Binder variants against the conjugation peptidase TraF

Target, conjugation peptidase TraF from Hyphomicrobiales: MARLRIVAAMLGAAALALSSGEQAKPSYIWNASQSVPIGLYRLQETGRLNVTELLAVRVPEPLSSFLDLNGYLPAGVPMLKRVAALPGQTVCRTGLTISVDNIEMGEARERDGRGRPLPVWQGCLAIPLDQVFLMNWQSTDSLDGRYFGPIARSAVIGQAIAVWTKEE

Starting binder: MTPKNKEALSHLEENYADFLARAKDPADGDSKNDKKLWSDFFDMMFKRLDKNVKKSDAKIARGYKPD

Modelled complex:
Amino acid sequence: MARLRIVAAMLGAAALALSSGEQAKPSYIWNASQSVPIGLYRLQETGRLNVTELLAVRVPEPLSSFLDLNGYLPAGVPMLKRVAALPGQTVCRTGLTISVDNIEMGEARERDGRGRPLPVWQGCLAIPLDQVFLMNWQSTDSLDGRYFGPIARSAVIGQAIAVWTKEE
Amino acid sequence: MTPKNKEALSHLEENYADFLARAKDPADGDSKNDKKLWSDFFDMMFKRLDKNVKKSDAKIARGYKPD
């Protein structure tokens, strides 16, 4: 049973455990979420992160389970989110308003489109060296750092480069 | 300018310089749409910071103490 599941799980990942002993990273990701253009993205190695870059994130627990259980994103599916702030910068949420270094970035919503409450954090946090703040500021409906705060840098699996997308 | 606004400007200028350096390297996987999104982001952030600076300067001129 375990070997059959391993083989089935490799459908999108042709990179085998033959190289360096790393678990295979996908070279391409299909994005079906609406927070960025729907389509095909290529993963590229990240070095130093830069503000505005689009990243693929392997969502850590307990966030992964929350997204799956509420039907936002199946467990194991990478999220595509943009860097909005880096270590040394300060992010704040005051009520629904999100700011980076006291510059307003956007607003959170209290509830999703089905009326369910969305997670809340409040106050200010200087971003630690091992974290990154991700927010798709152009979308009012993106489930990102405005609800979850910064996430571990280690959750980033690559930079996402659009190969083909549907209209915006 | 208040110390908070000076720090915000410093971070924003550093991030903008990093963006400009990245935009000059054709191997960075940029696209026309991504370059526009990046430019619009920094334009927005500089404009909003300028608004914050003007607001705090107006308070100081009226005799309020800065944050």
């Amino acid at each position: 049973m375990a070997r059959l599941r391993i083989v089935a799980a490799m459908l999108g990942a042709a990179a085998l455990a033959l190289s360096s002993g790393e678990q295979a990273k996908p070279s391409y990701i299909w994005n079906a979420s609406q927070s960025v253009p729907i389509g095909l993205y290529r993963l590229q190695e990240t070095g130093r992160l830069n503000v505005t870059e689009l990243l693929a994130v392997r969502v850590p627990e307990p966030l992964s389970s929350f997204l799956d259980l509420n039907g936002y994103l199946p467990a194991g599916v990478p999220m595509l989110k943009r860097v909005a702030a880096l270590p040394g910068q300060t992010v704040c949420r005051t009520g629904l308003t999100i700011s980076v270094d006291n510059i307003e970035m956007g607003e959170a919503r209290e509830r999703d489109g089905r009326g369910r409450p969305l997670p809340v954090w409040q106050g200010c946090l200087a971003i630690p060296l091992d974290q990154v703040f991700l927010m798709n500021w152009q979308s009012t409906d993106s489930l990102d750092g405005r609800y979850f705060g910064p996430i571990a840098r280690s959750a980033v699996i690559g930079q996402a480069i659009a190969v083909w997308t549907k209209e915006e | 300018m208040t110390p908070k606004n000076k720090e915000a400007l410093s971070h924003l200028e550093e991030n903008y310089a990093d963006f400009l350096a990245r935009a000059k390297d054709p191997a960075d996987g940029d696209s026309k749409n991504d370059k526009k999104l990046w430019s619009d982001f920094f334009d927005m952030m500089f404009k909003r910071l300028d608004k914050n600076v003007k607001k705090s300067d107006a308070k100081i001129a009226r005799g309020y103490k800065p944050d």

All structures and outcomes below were computed, and none was measured.

Trial 1. His11Val was made in helix 1 of the starting binder, which served as the first reference. His11 had rested against target Gln89 and Asp101 and hydrogen-bonded to the aspartate. With valine in place, the binder was predicted to bind far worse, and the change was dropped. No reliable binding position emerged. Valine's short, nonpolar side chain cannot supply that hydrogen bond, which may explain the loss.

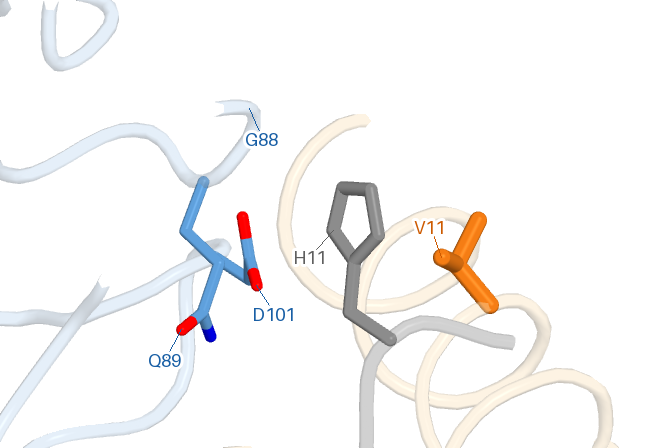
His11Val overlaid on the reference pose near target Gly88, Gln89 and Asp101, with the old side chain gray, the new one orange and target residues blue. Here and below, any dashes link polar atoms that lie close in one sampled model; the text goes by what most predictions agree on, which may be fewer bonds.

Trial 2. Ala8Arg replaced a small helix 1 residue that lay against target Asp101. Predicted affinity after the change stood far below that of the reference, so alanine stayed. The variant could not be placed on the target with confidence. Although arginine could in principle pair with the aspartate, its bulk may not have fitted here.

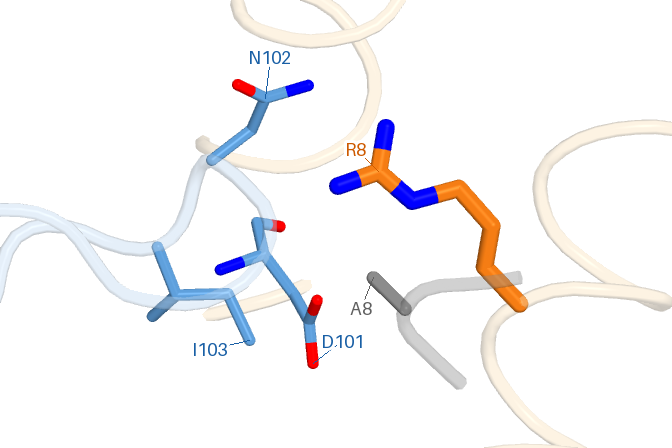
Ala8Arg overlaid on the reference pose, with target Asp101, Asn102 and Ile103.

Trial 3. Lys4His and Arg22Lys were made together in helix 1. Lys4 had only grazed target Asn102, while Arg22 had leaned on target Asn50 and hydrogen-bonded to Thr52. When both changes were applied, modelled binding weakened sharply, and neither was kept. The arrangement of the complex became uncertain. Losing arginine's reach and hydrogen-bonding capacity was a plausible cause, but the trial did not separate the two changes.

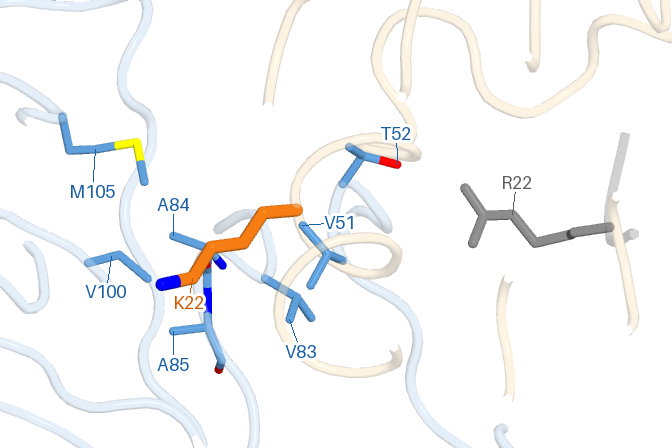
Arg22Lys overlaid on the reference pose, with target residues including Val51, Thr52 and Met105.

Trial 4. Phe42Gly removed a helix 2 ring that sat against target Thr52. Computed affinity decreased greatly relative to the reference, and phenylalanine was retained. There was no dependable complex to inspect. Glycine may have cost both the ring's packing and some stability of the helix.

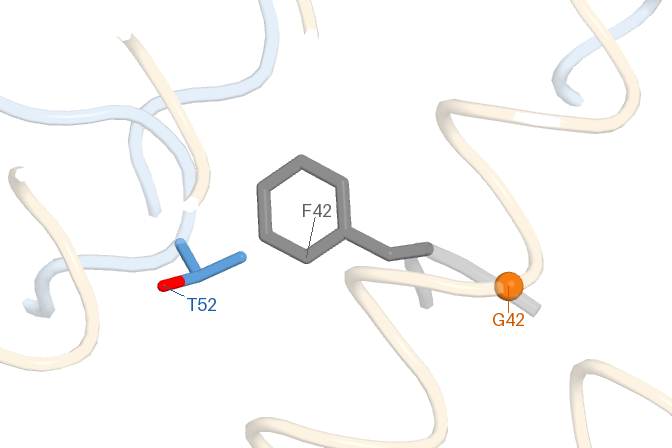
Phe42Gly overlaid on the reference pose beside target Thr52.

Trial 5. Asp28Ser in the binder's loop was combined with Leu37Val in helix 2. Asp28 had brushed target Ile161, and Leu37 had nestled against target Arg82, Trp137 and Gln138. The pair improved predicted binding, and this variant became the reference. Val37 kept the leucine's partners, the Ser28 backbone hydrogen-bonded to target Gln44, and binder Arg22 moved its hydrogen bond from target Thr52 to Gln159. A better-seated loop or a closer fit around the smaller valine could have helped, but neither change could be credited alone.

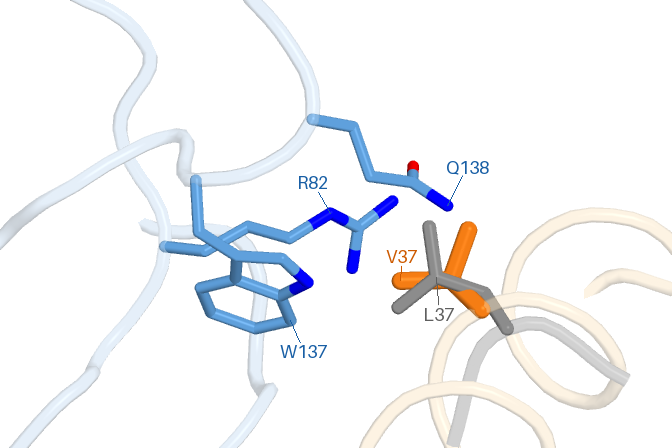
Leu37Val with target Arg82, Trp137 and Gln138.

Trial 6. Asp30Leu altered a loop residue in marginal contact with target Gln159 and Ile161. Once the binder carried leucine, its expected affinity rose, and the variant became the reference. Leu30 merely skimmed target Gln159, so direct contacts did not explain the gain. Removing a negative charge that had no partner on the target may have helped.

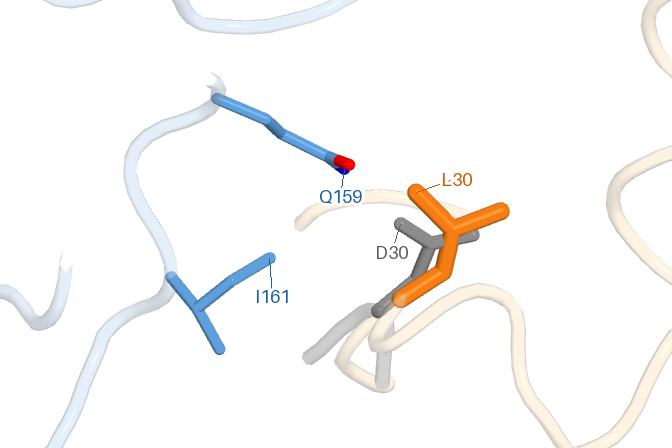
Asp30Leu with target Gln159 and Ile161.

Trial 7. Trp38Tyr exchanged aromatic rings in helix 2, where tryptophan lay against target Thr52. With tyrosine in place, the binder was predicted to bind worse, and the reference stood. Tyr38 still touched Thr52 and added a hydrogen bond to target Arg82. Binder Arg22 settled against target Asn50 but lost its bond to Gln159. The new hydrogen bond may have come at the expense of a better arrangement nearby.

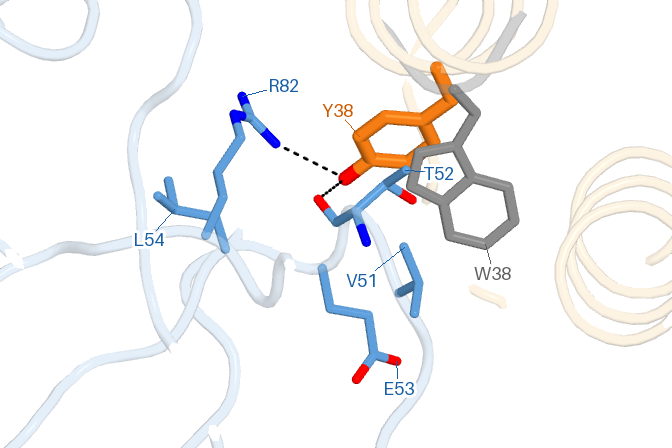
Trp38Tyr with target Val51, Thr52, Glu53, Leu54 and Arg82.

Trial 8. Asn15Thr in helix 1 was paired with Leu30Pro in the loop. Asn15 had contacted target Val51 and hydrogen-bonded to Gln89, while Leu30 had just reached target Gln159. Modelled affinity after these changes stood far below that of the reference, and both were discarded. Thr15 kept the Val51 contact without the hydrogen bond, and Pro30 made no consistent contact. Binder Arg22 lost its bond to target Gln159, although binder Arg48 gained packing against target Glu104. The missing bonds, a loop constrained by proline, or both could have been responsible.

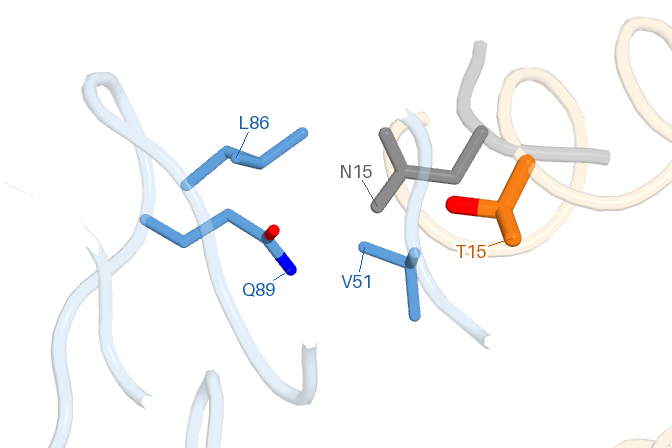
Asn15Thr with target Val51, Leu86 and Gln89.

Trial 9. Asn15Gly, made alone, removed the side chain that met target Val51 and bonded to Gln89. When it was applied, predicted binding weakened, so asparagine stayed. Gly15 only grazed target Asn50. Binder Asp18 traded its salt bridge with target Arg48 for packing and a hydrogen bond at Asn50, and binder Trp38 reached target Glu53. Binder His11 no longer packed against target Asp101, and binder Arg22 lost its bond to target Gln159. Both replacements of Asn15 had removed the Gln89 bond, suggesting that it helped hold helix 1 in position.

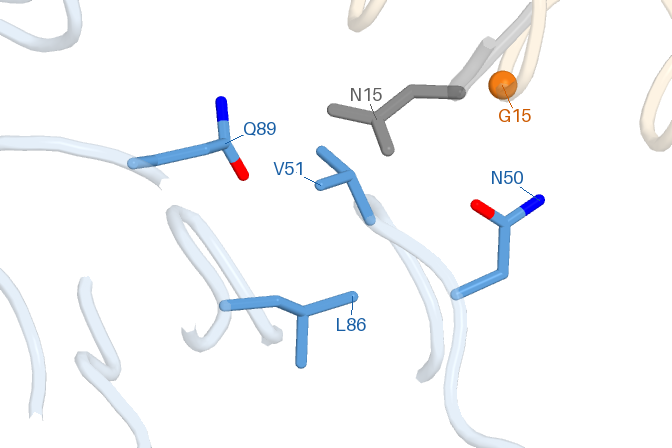
Asn15Gly with target Asn50, Val51, Leu86 and Gln89.

Trial 10. His11Lys and Met45Ile changed one residue in each helix. His11 had touched target Gln89 and hydrogen-bonded to Asp101, and Met45 had lain across target Ile103 and Met105. Relative to the reference, computed affinity decreased steeply, and neither change went forward. No trustworthy binding geometry was found. Lysine may have been a poor substitute for the histidine ring, or branched isoleucine for flexible methionine, but their effects could not be told apart.

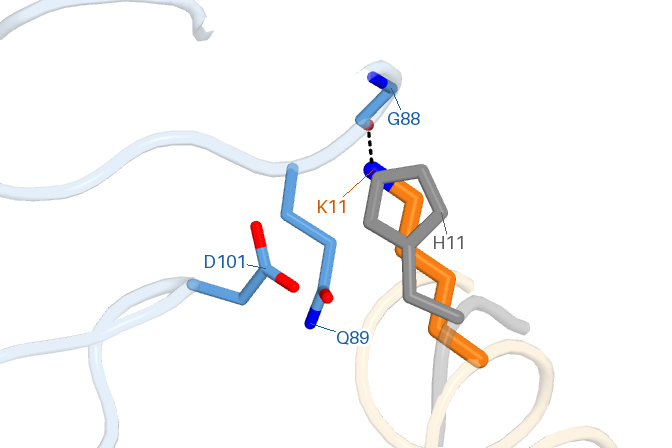
His11Lys with target Gly88, Gln89 and Asp101.

Trial 11. Trp38Gly removed the large helix 2 ring resting on target Thr52. The change improved modelled binding, and the variant became the reference. Gly38 scarcely reached Thr52, but binder Arg22 gained packing against target Asn50, and the binder's Ser28 backbone bonded to target Gln159. Since tyrosine had fared worse, clearing the ring altogether may have let neighboring residues seat more favorably.

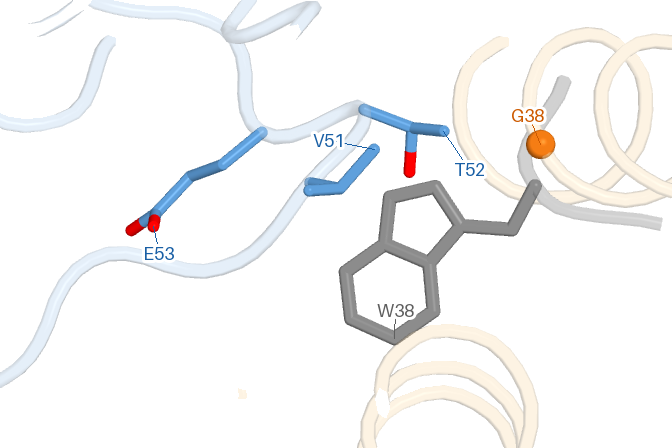
Trp38Gly with target Val51, Thr52 and Glu53.

Trial 12. Asp34Ile replaced the helix 2 residue that formed a salt bridge with target Arg82. Once the binder carried isoleucine, its predicted affinity fell, and aspartate was retained. Ile34 made only glancing contact with target Leu54 and Arg82. Binder Ser28 lost its backbone bond to target Gln159, and binder Asn33 came away from target Pro37. The charge pair probably anchored this end of the helix and the adjoining loop.

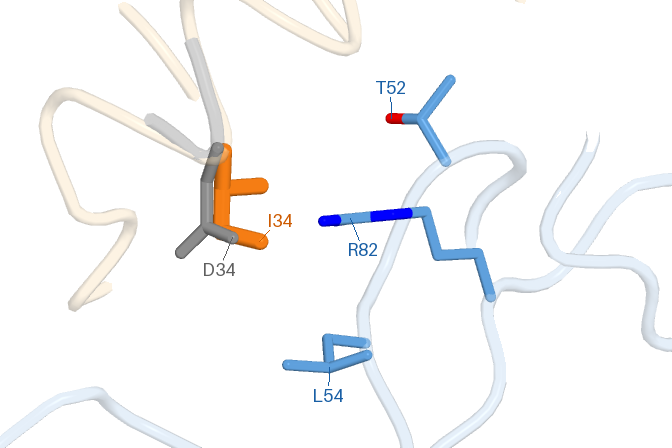
Asp34Ile with target Thr52, Leu54 and Arg82.

Trial 13. Arg48Lys was made in the binder's helix 2, where arginine lay along target Ile103 and hydrogen-bonded to the Glu104 backbone. With lysine in place, the binder was expected to bind about as well, and the reference was unchanged. Lys48 reproduced both interactions, so a long side chain ending in a hydrogen-bond donor appeared sufficient.

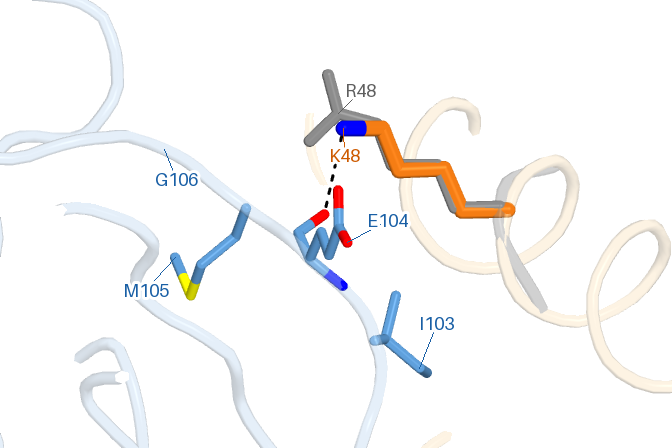
Binder Arg48Lys with target Ile103, Glu104, Met105 and Gly106.

Trial 14. Phe41Leu altered a helix 2 residue seated among target Val51, Thr52, Met105 and Trp137. Computed affinity stood roughly level with that of the reference, which kept phenylalanine. Leu41 still touched Met105 and Trp137. Binder Ala8 gained contact with target Asp101, binder Arg22 bonded to target Thr52, and binder Arg48 shifted its packing from target Ile103 to Glu104. The Ser28 backbone bond to target Gln159 was lost. Adjustments across the interface may have offset the smaller hydrophobic side chain.

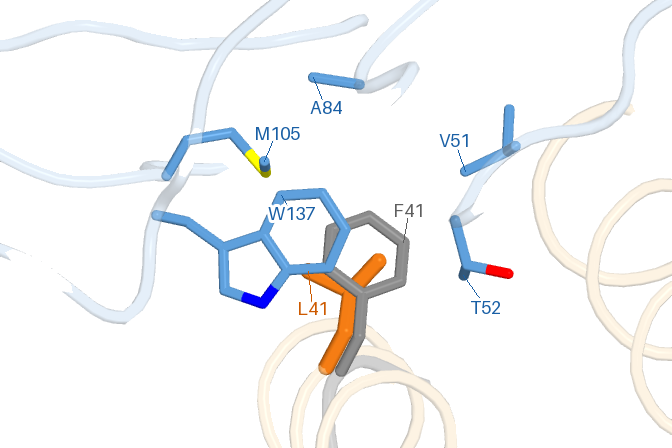
Phe41Leu with target Val51, Thr52, Ala84, Met105 and Trp137.

Trial 15. Ser28Tyr enlarged the loop residue whose backbone hydrogen-bonded to target Gln159. When it was applied, predicted binding was essentially unchanged, and serine stayed. Tyr28 made the same bond. Because that interaction used the backbone, the choice between these side chains probably mattered little.

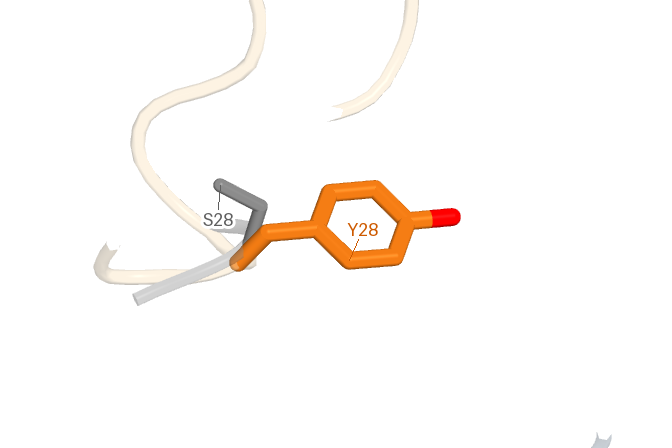
Ser28Tyr, with no target residue close enough to be drawn.

Trial 16. Asp18Ala removed the helix 1 carboxylate that formed a salt bridge with target Arg48. Modelled affinity was maintained at about the level of the reference, and the change was not adopted. Ala18 only brushed target Asn50. This salt bridge seemed to contribute little, perhaps because water could satisfy the charges about as well.

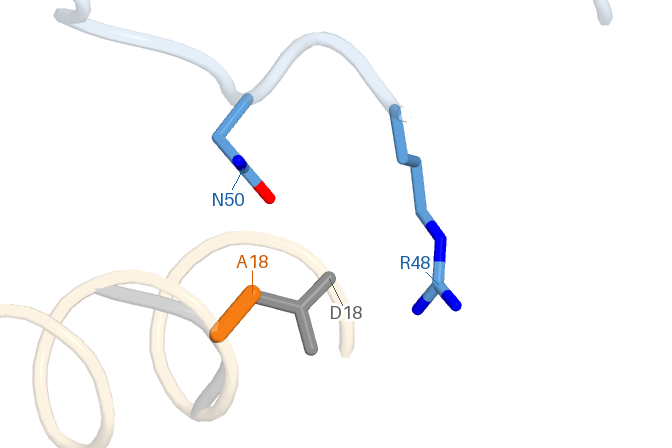
Asp18Ala with target Arg48 and Asn50.

The best design overall came from trial 11 and carried Asp28Ser, Asp30Leu, Leu37Val and Trp38Gly. It was predicted to bind far better than the starting binder, and its interface was modelled with confidence.

Final binder: MTPKNKEALSHLEENYADFLARAKDPASGLSKNDKKVGSDFFDMMFKRLDKNVKKSDAKIARGYKPD

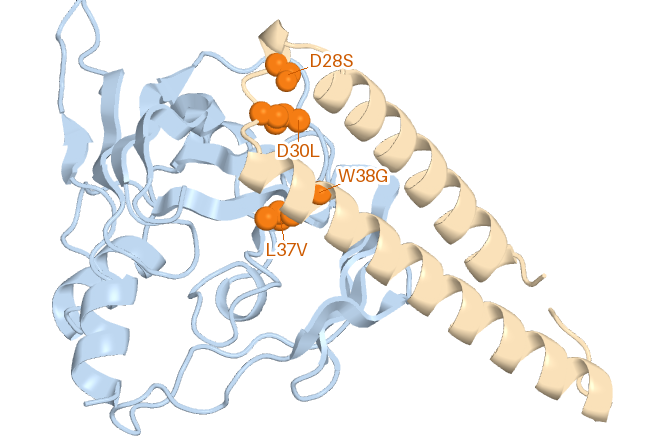
The whole final complex, with the target pale blue, the binder pale orange and the side chains that differ from the start shown as orange spheres.

Against TraF, the predictions favored polar side chains on the binder's helix 1: His11 bonding to target Asp101, Asn15 bonding to target Gln89, and probably Arg22, which finally lay against target Asn50 and paired with Glu53. On helix 2 they favored an acidic residue at position 34, opposite target Arg82, followed by a hydrophobic face. Val37 and Phe41 met the surface around target Trp137, Phe42 covered target Thr52, and Met45 and Leu49 met target Ile103. Binder Arg48 and Asn52 added hydrogen bonds to the target backbone. The roles of positions 22, 37 and 45 were not isolated, and those of 49 and 52 rested on modelled contacts alone.

The predictions also preferred glycine to either ring tried at binder position 38, and leucine to aspartate at 30. They tolerated alanine at 18, tyrosine at 28, leucine at 41 and lysine at 48. They argued against a bulky arginine at 8, against stripping the ring from 42, and against giving up the polar groups at 11, 15 or 34.